Shaping a minibinder against an M17 aminopeptidase domain protein

The target was a peptidase M17 leucyl aminopeptidase N-terminal domain-containing protein from Myxococcota, possibly just one domain of it: MAGPSFDPSGAVRFDLRNGAASDAKGKRVVLIPVEALSALGDGQRLALAMIGQATGQACGARVASRLGGDAGVRKASLEDVVSHLAGELAVAGLGMLHIERWGRALVCVLAQAPIADEAFLEATLSGALSSATGREVMCACMGAEGGQTKFFCGAAATADRVRTAVGEGKRPAEILASLQEGGAS

The starting design was a 68-residue minibinder: ETTVIRISENIRAVIDGNYIFINIRVPSDDPDEYDYYFINLRRDPDTGEWSGSVEFVEGDGDILYDEL

Structure prediction before any mutation:
Amino acid sequence: MAGPSFDPSGAVRFDLRNGAASDAKGKRVVLIPVEALSALGDGQRLALAMIGQATGQACGARVASRLGGDAGVRKASLEDVVSHLAGELAVAGLGMLHIERWGRALVCVLAQAPIADEAFLEATLSGALSSATGREVMCACMGAEGGQTKFFCGAAATADRVRTAVGEGKRPAEILASLQEGGAS
Amino acid sequence: ETTVIRISENIRAVIDGNYIFINIRVPSDDPDEYDYYFINLRRDPDTGEWSGSVEFVEGDGDILYDEL
């Protein structure tokens, strides 16, 4: 059964009388220029990644809530979950998200991201997918091409293997194909 | 260079050099779910021969890939 499409109404509410902005769950948020956040990547990359993780976790929690919690998410297709995550990231101004499937491998594709730091993006997507699904999901950057950055998303140990293989200079197709060898029965 | 092809709503491919990944979504017994064929092909650069695997996965196998 197809779930509802993402509705941005009420995603951020402004209360000018009290000088406040809040998200859909009523939690207080602030607007910070992207340049201030990007500057952390020069010397405080861990802090930037922690901000990414927290932001992603909040996005994923809102998706899970919109879809009816764990039971609703289990009934939703992966496309529905990612469509709602894409909406949440777009509202946050963090880019345009979609997925590709390379065999069994889930690949998240992000475009138009104003913050390009890989650790930030990995932490944001990992936090979002983990919170939305209730499982530990880790993302490993496989590189940028044509204005898009692609991430393997899966188990933490597998994401570490992908990250290592990328560091060895292997191409994403080779990496993901080798992970799936011997999967046939 | 990676090429992503949507052959139809239910059949998608990713092609990169000697590698081809194909996902085929098919109806399942549960009308709210789909089953999947995953076809992974590799071309031997020395012989030019293609080989690979086909895997059939029922239901929610694509929400998270636990075996990767």
């Amino acid at each position: 059964m197809a779930g509802p499409s993402f509705d941005p109404s009420g995603a951020v509410r402004f209360d000018l009388r009290n000088g406040a902005a809040s998200d859909a769950k009523g939690k207080r948020v602030v607007l910070i220029p992207v340049e201030a956040l990007s500057a952390l990547g020069d010397g405080q990359r861990l802090a930037l990644a922690m901000i990414g993780q927290a932001t992603g976790q909040a996005c994923g929690a809102r998706v899970a809530s919109r879809l009816g919690g764990d039971a609703g998410v289990r009934k939703a297709s992966l496309e529905d979950v990612v469509s709602h995550l894409a909406g949440e990231l777009a509202v946050a101004g963090l880019g345009m998200l979609h997925i590709e499937r390379w065999g069994r491998a889930l690949v998240c594709v992000l475009a138009q991201a104003p913050i390009a730091d890989e650790a930030f993006l990995e932490a944001t997507l990992s936090g979002a997918l983990s919170s939305a699904t209730g499982r530990e999901v880790m993302c490993a950057c496989m590189g940028a091409e044509g204005g898009q950055t692609k991430f393997f998303c899966g188990a933490a140990a597998t994401a570490d293997r992908v990250r290592t293989a990328v560091g060895e200079g292997k191409r994403p197709a080779e990496i993901l194909a080798s992970l799936q060898e011997g999967g046939a029965s | 260079e990676t090429t992503v092809i949507r052959i139809s709503e239910n059949i998608r491919a990713v092609i990169d050099g000697n590698y081809i990944f194909i996902n085929i979504r098919v109806p399942s017994d549960d009308p709210d779910e789909y089953d999947y064929y995953f076809i992974n092909l590799r071309r031997d650069p020395d012989t030019g021969e293609w080989s690979g695997s086909v895997e059939f996965v029922e239901g929610d196998g694509d929400i998270l890939y636990d075996e990767l």

The site combined a target strand carrying Arg101 and Trp102, the following loop with Gly103 and Arg104, and a helix presenting Ala173, Ala177 and Gln180. The binder laid its strands across this surface, with Val14 and Phe21 against Trp102 and Tyr19 along the helix, while its tail reached toward the target's Leu78 and Arg135. Throughout, residues numbered up to 68 are the binder's, and higher numbers are the target's.

All structures and outcomes were computed rather than measured, with each change judged from a predicted interface.

The first mutant, Asp16→Glu/Asn40→Ile/Tyr65→Phe, improved the modelled interface. On the second strand, the longer Glu16 kept the salt bridge to Arg171 and added a hydrogen bond to the backbone of Ala173. On the fourth, Ile40 exchanged a hydrogen bond to Gln180 for packing against Ala177 and Gln180. In the tail, Phe65 lay against Thr133, whereas the tyrosine had rested on Arg104. The pose shifted, and no mutation could be credited separately. All three entered the running best.

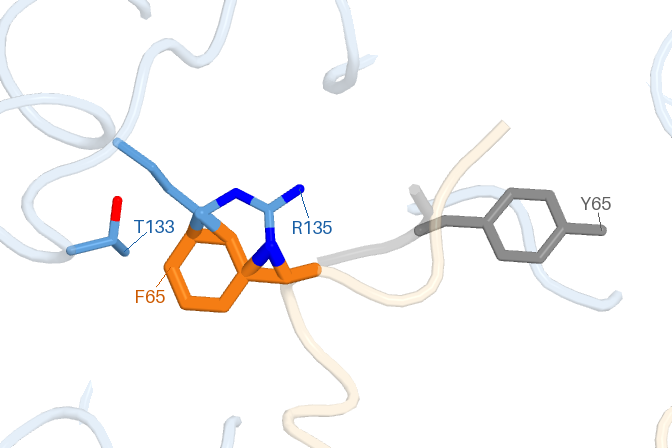
Tyr65→Phe near target Thr133 and Arg135, with the old binder laid onto the new pose, the old side chain gray, the new one orange and target residues blue. In every panel, a dashed line is a polar contact in that particular model; only those that persist from model to model count as bonds in the text.

Glu67→Trp left the modelled interface about as good as before. This tail glutamate had only grazed Arg104, while the indole lay against it, and binder Asp62 gained a salt bridge to Arg74. The added contacts brought no clear benefit, so the running best stayed as it was.

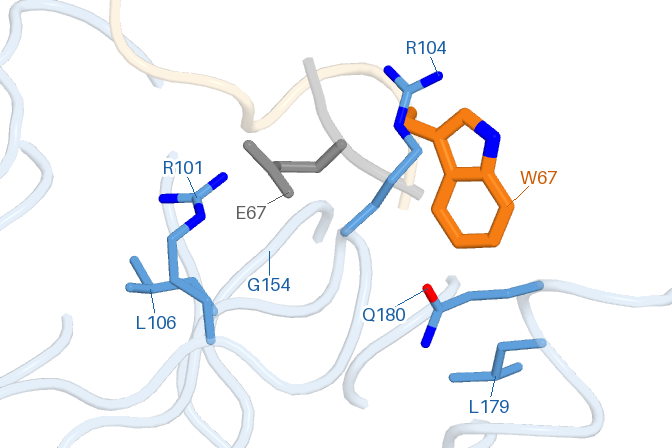
Glu67→Trp with target Arg101, Arg104 and Leu106.

Val14→Ser/Glu16→Leu/Glu67→Arg was far less likely to bind, by the model. No reliable pose emerged, so any explanation rests on the old contacts. Serine would offer Trp102 less nonpolar surface than valine, and leucine could make neither the salt bridge nor the hydrogen bond of Glu16. Arg67 might also have been repelled by Arg104. The mutant was dropped.

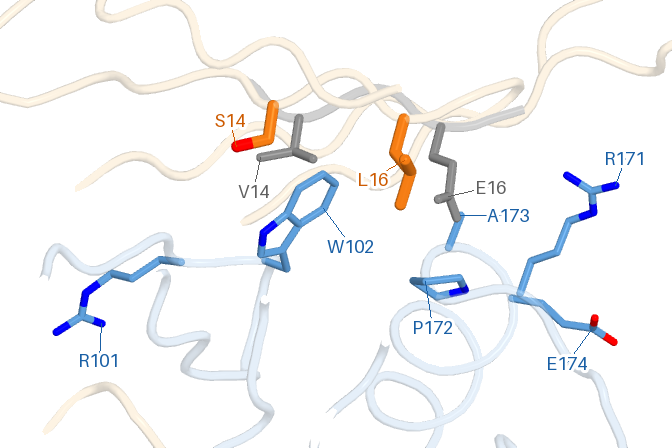
Glu16→Leu and Val14→Ser with target Trp102, Arg171 and Ala173.

Glu16→Tyr/Ile63→Tyr/Leu64→Lys was expected to reduce affinity sharply, and was not kept. Again the binder could not be placed with confidence. Tyr16 removed the charge that had paired with Arg171, Tyr63 added bulk where isoleucine had just brushed Arg101, and Lys64 put a charge where leucine had nestled against Leu78 and Thr133. Any of these could have contributed.

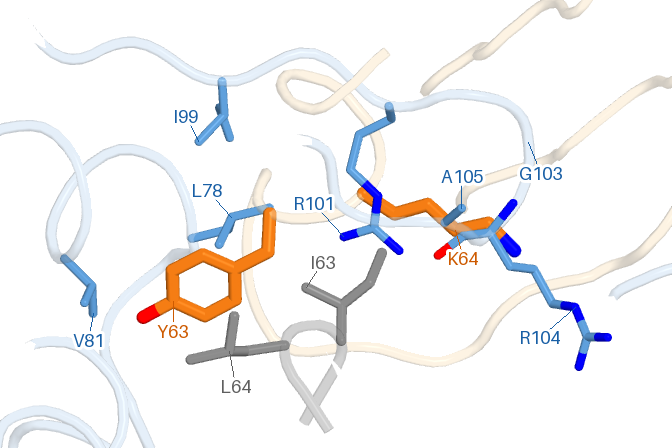
Leu64→Lys and Ile63→Tyr, laid onto the earlier design's pose, with target Leu78, Val81, Arg101 and Arg104.

With Val57→Asp, the modelled interface improved. Valine, on the fifth strand, had made no consistent contact with the target, but aspartate formed a salt bridge to Arg104, taking over from binder Glu55. Elsewhere, Ile63 met Leu78 and the Thr2 backbone bonded to Glu145, while Phe65 left Thr133. Position 57 may simply have been a better place from which to offer the arginine an acid. This became the running best.

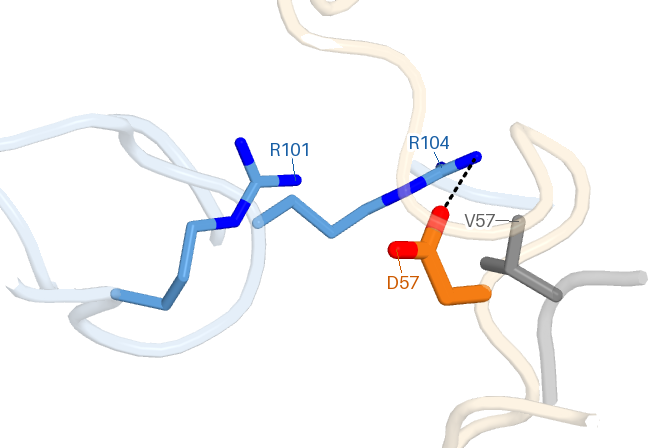
Val57→Asp with target Arg101 and Arg104.

Val14→Leu/Asp57→Val/Phe65→Trp made the modelled interface deteriorate badly. Leu14 still touched Trp102, and in a shifted pose Trp65 spread across Leu78, Leu106, Thr133, Arg135 and Val137, where phenylalanine had only skimmed Arg104. But Val57 now sat against Gly103, without the salt bridge to Arg104. That loss, or the strain of fitting larger side chains, may have outweighed the new packing. The mutant was set aside.

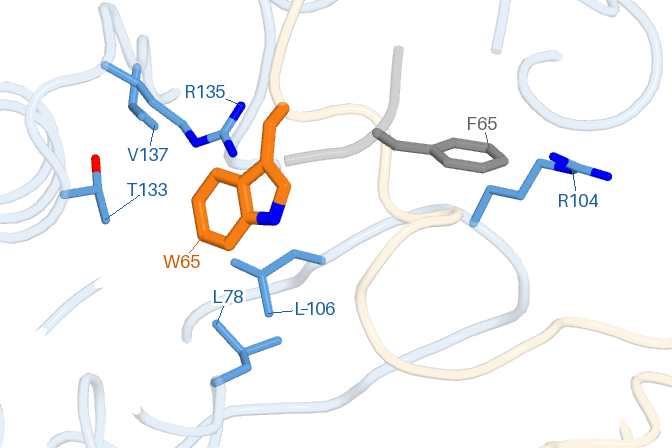
Phe65→Trp with target Leu78, Leu106, Thr133, Arg135 and Val137.

Glu1→Arg/Glu16→Asp/Phe65→Trp was less likely to bind, by the model, and was discarded. At the amino terminus, Arg1 turned a like-charge encounter with Glu145 into a salt bridge, and Trp65 found Thr133 and Arg135. The shorter Asp16 still paired with Arg171 but lost the hydrogen bond to the Ala173 backbone. Reach at position 16 was thus a plausible cause, though it was not tested alone.

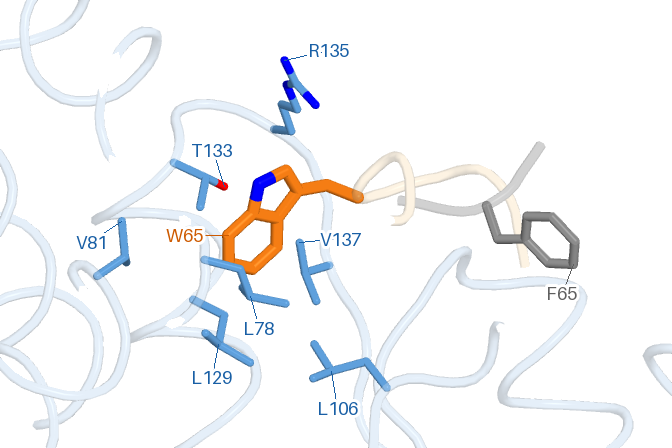
Phe65→Trp with target Leu78, Thr133 and Arg135, the old binder laid onto the new pose.

Leu64→Ile was expected to reduce affinity. Leucine in the tail had leaned on Arg135, which isoleucine hardly reached, and the Thr2 backbone lost its bond to Glu145. These side chains are equal in size, but isoleucine branches nearer the backbone, so shape seemed to matter here as well as hydrophobicity. Leu64 stayed.

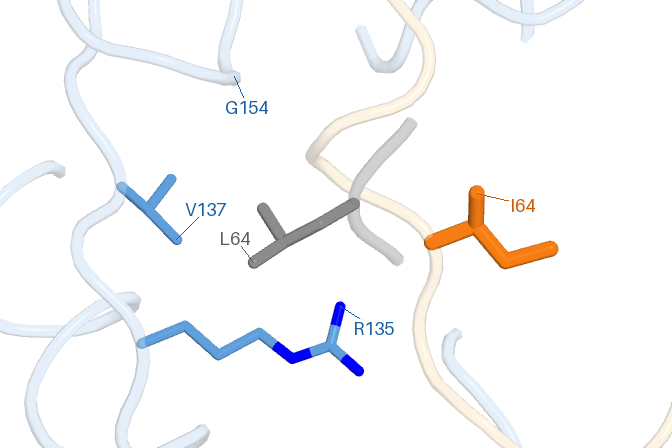
Leu64→Ile with target Arg135, Val137 and Gly154.

For Glu16→Asp/Asn23→Trp/Leu64→Lys, the modelled interface deteriorated severely, leaving no trustworthy pose. Asn23, on the third strand, had fitted against Arg101 and Gly103 and hydrogen-bonded to the glycine's backbone, a close approach that tryptophan would probably obstruct. The mutant also shortened the acid facing Arg171 and put a positive charge where Leu64 had met Arg135. None of this was carried forward.

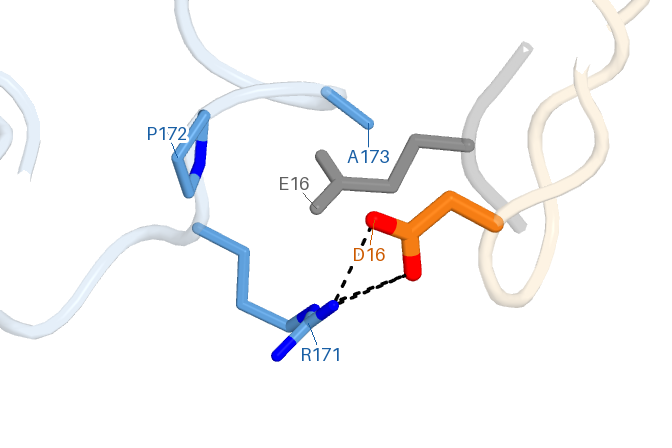
Glu16→Asp with target Arg171, Pro172 and Ala173.

Glu58→Phe/Phe65→Tyr/Glu67→Asp was much less likely to bind, by the model. In the running best, Glu67 formed a salt bridge to Arg104 and Glu58 lay at that arginine's edge, but neither replacement held a target contact. Tyr65 settled on Arg135 as the pose moved, and Ile40 parted from Ala177. Weaker charge pairing around Arg104 may have been part of the cost. The running best stood.

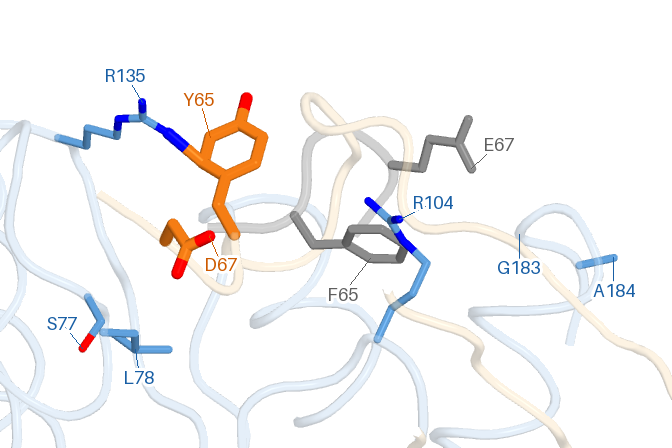
Phe65→Tyr and Glu67→Asp with target Leu78, Arg104 and Arg135.

Glu1→Gly was expected to reduce affinity. It removed a negative charge near Glu145, which might sound helpful, but the backbone hydrogen bonds from binder residues 1 and 2 to that glutamate went too. Glycine's flexibility may have loosened the terminus. Glu1 was retained.

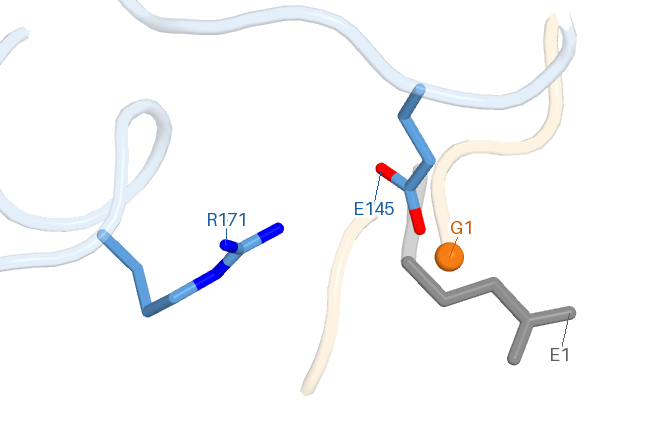
Glu1→Gly with target Glu145 and Arg171.

Glu1→Thr/Phe65→Glu/Leu68→Gln caused a large deterioration in the modelled interface and was rejected. Thr1 preserved a backbone bond to Glu145, but neither Glu65 nor Gln68 engaged the target, and the pose changed. The terminal Leu68 had been tucked among Arg104, Ala105, Phe152, Leu179 and Gln180, with its backbone bonded to Thr158. Making the tail more polar probably removed a hydrophobic anchor.

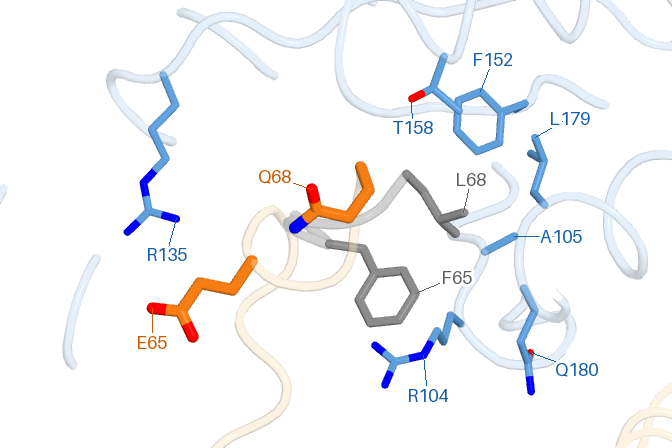
Leu68→Gln and Phe65→Glu with target Arg104, Arg135, Phe152 and Leu179.

Arg12→Glu made the design far less likely to bind, by the model. On the second strand, arginine had had no stable target partner, and glutamate only brushed Arg101. Elsewhere, Ile63 came away from Leu78, Leu64 from Arg135, and Thr2 from Glu145. The local contacts did not explain so large an effect. The running best was unchanged.

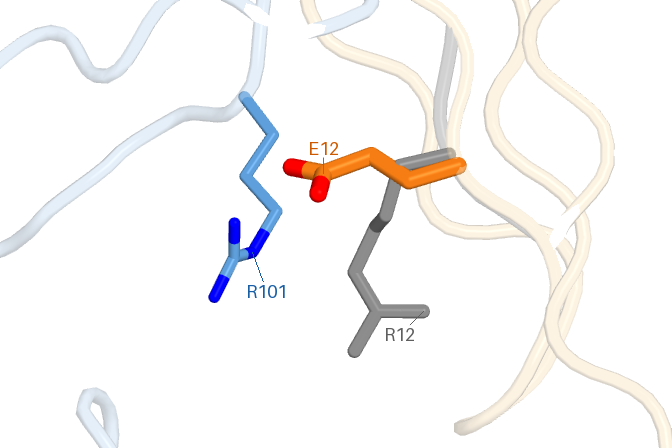
Arg12→Glu with target Arg101.

With Tyr19→His/Glu58→Gln/Phe65→Asn, the modelled interface deteriorated. On the third strand, His19 covered Ala173, Glu174 and Ala177 as tyrosine had. Gln58 lost a marginal contact with Arg104, and Asn65, like phenylalanine, scarcely met that arginine. The smaller, more polar ring may have suited the alanines less well, but the contacts gave no clear answer. The mutant was passed over.

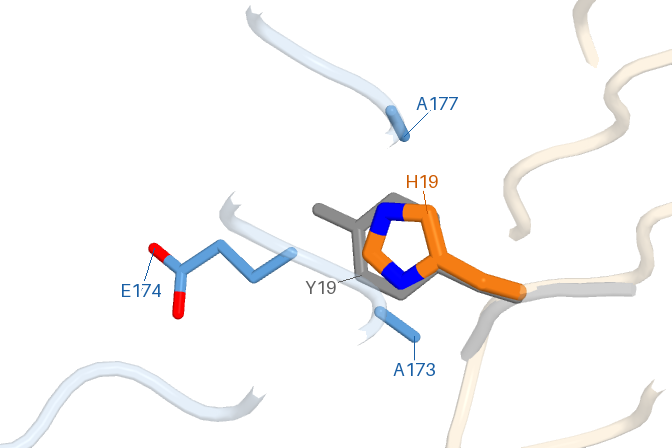
Tyr19→His with target Ala173, Glu174 and Ala177.

Val4→Lys was expected to reduce affinity. On the first strand, valine had made only glancing contact with Glu100 and Lys150, whereas lysine gained a salt bridge to Glu100 and a hydrogen bond to His98. Those gains did not account for the result, though exposed polar contacts often repay little, and valine favors a strand more than lysine does. Val4 remained.

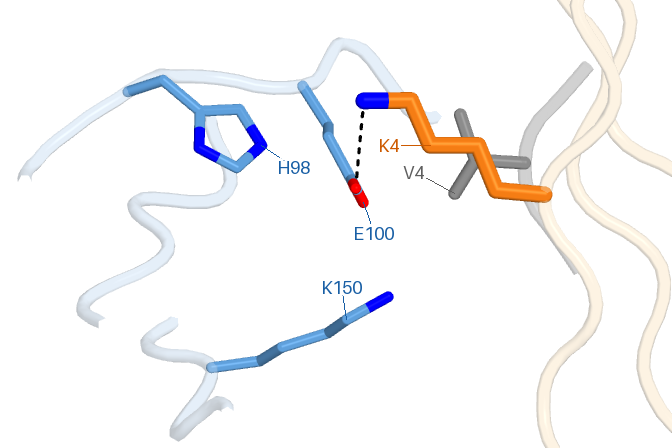
Val4→Lys with target His98, Glu100 and Lys150.

Phe38→Tyr/Glu58→Pro/Ile63→Ser was less likely to bind, by the model, and went no further. On the fourth strand, Tyr38 kept the ring's contacts with Gly103 and Arg104. Pro58 lost a faint contact with Arg104 and may have distorted the fifth strand, since proline lacks a backbone amide hydrogen. Ser63 gave up isoleucine's packing against Leu78 and Val81. Their shares of the loss could not be separated.

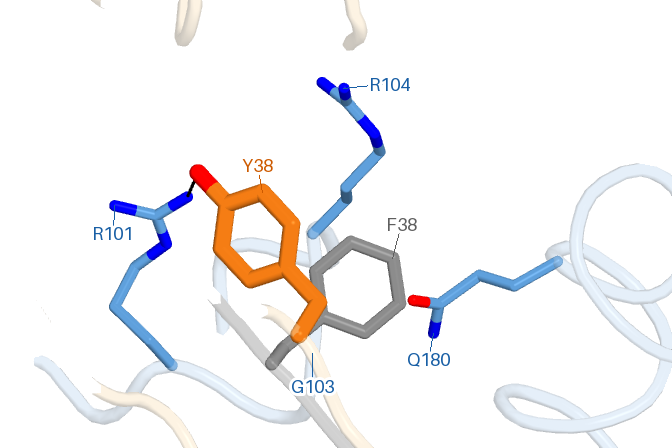
Phe38→Tyr with target Arg101, Gly103, Arg104 and Gln180.

Arg12→Glu/Ile63→Ser/Glu67→Trp was expected to enhance affinity, and became the running best. The pose shifted, and position 12, previously unpartnered, formed a salt bridge to Arg101. Trp67 traded the salt bridge to Arg104 for a place among Leu78, Arg101, Arg104 and Leu106, while Ser63 only skirted Leu78 and its neighbors. Each mutation had appeared earlier without benefit. Together, perhaps, the small serine freed Leu78 for the indole, in a pose that brought Glu12 within reach of Arg101.

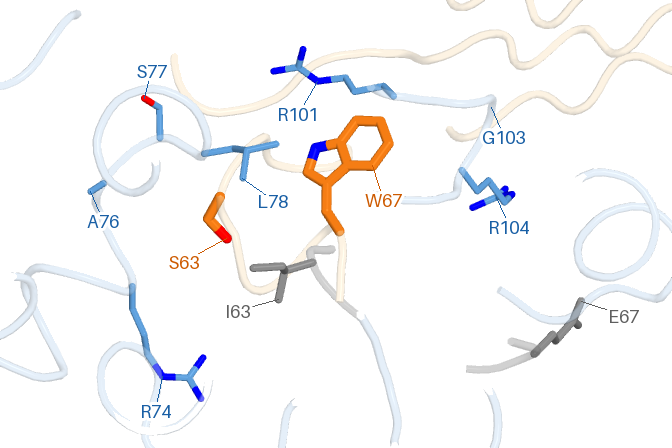
Ile63→Ser and Glu67→Trp with target Leu78, Arg101 and Arg104, the old binder laid onto the new pose.

That mutant was the best design overall, and by the model it was far more likely to bind than the start. It carried Arg12→Glu/Asp16→Glu/Asn40→Ile/Val57→Asp/Ile63→Ser/Tyr65→Phe/Glu67→Trp, giving this sequence: ETTVIRISENIEAVIEGNYIFINIRVPSDDPDEYDYYFIILRRDPDTGEWSGSVEFDEGDGDSLFDWL

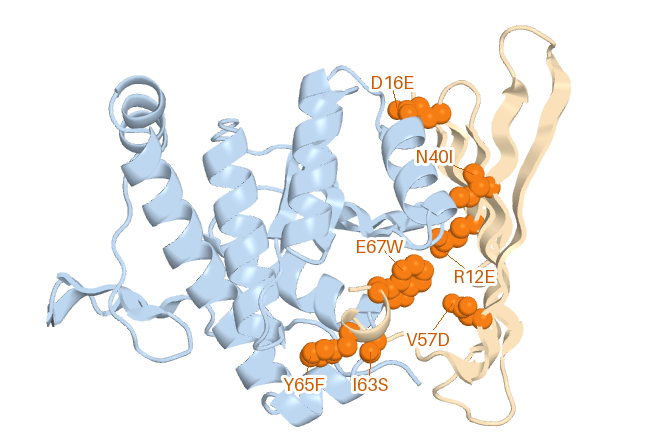
The whole final complex, with the target pale blue, the binder pale orange and side chains that differ from the start as orange spheres.

So what did this target want from a binder? The predictions favored a largely nonpolar strand face, with Val14 and Phe21 on Trp102, Tyr19 and Ile40 along the helix around Ala177, and Phe38 over Gly103 and Arg104. Within that face, the compact Asn23 bonded to the Gly103 backbone. Around it, they favored acids placed to meet the target's arginines: Glu16 for Arg171, Asp57 for Arg104 and, alongside the remodelled tail, Glu12 for Arg101. Only Asp57 showed its benefit as a single mutation.

In the tail, the predictions favored Leu64 and Phe65 near Thr133, Leu68 on Val137, and Trp67 against Leu78 and Leu106, accompanied by a small residue at 63. They went against glycine at 1, lysine at 4, isoleucine at 64 and glutamate at 12 on its own. They also disfavored combinations that replaced Glu16 or Phe65, put bulk at 23, or made positions 14, 64 or 68 polar. An extra salt bridge or a larger ring was not enough in itself, and its predicted value depended on how the rest of the binder sat around it.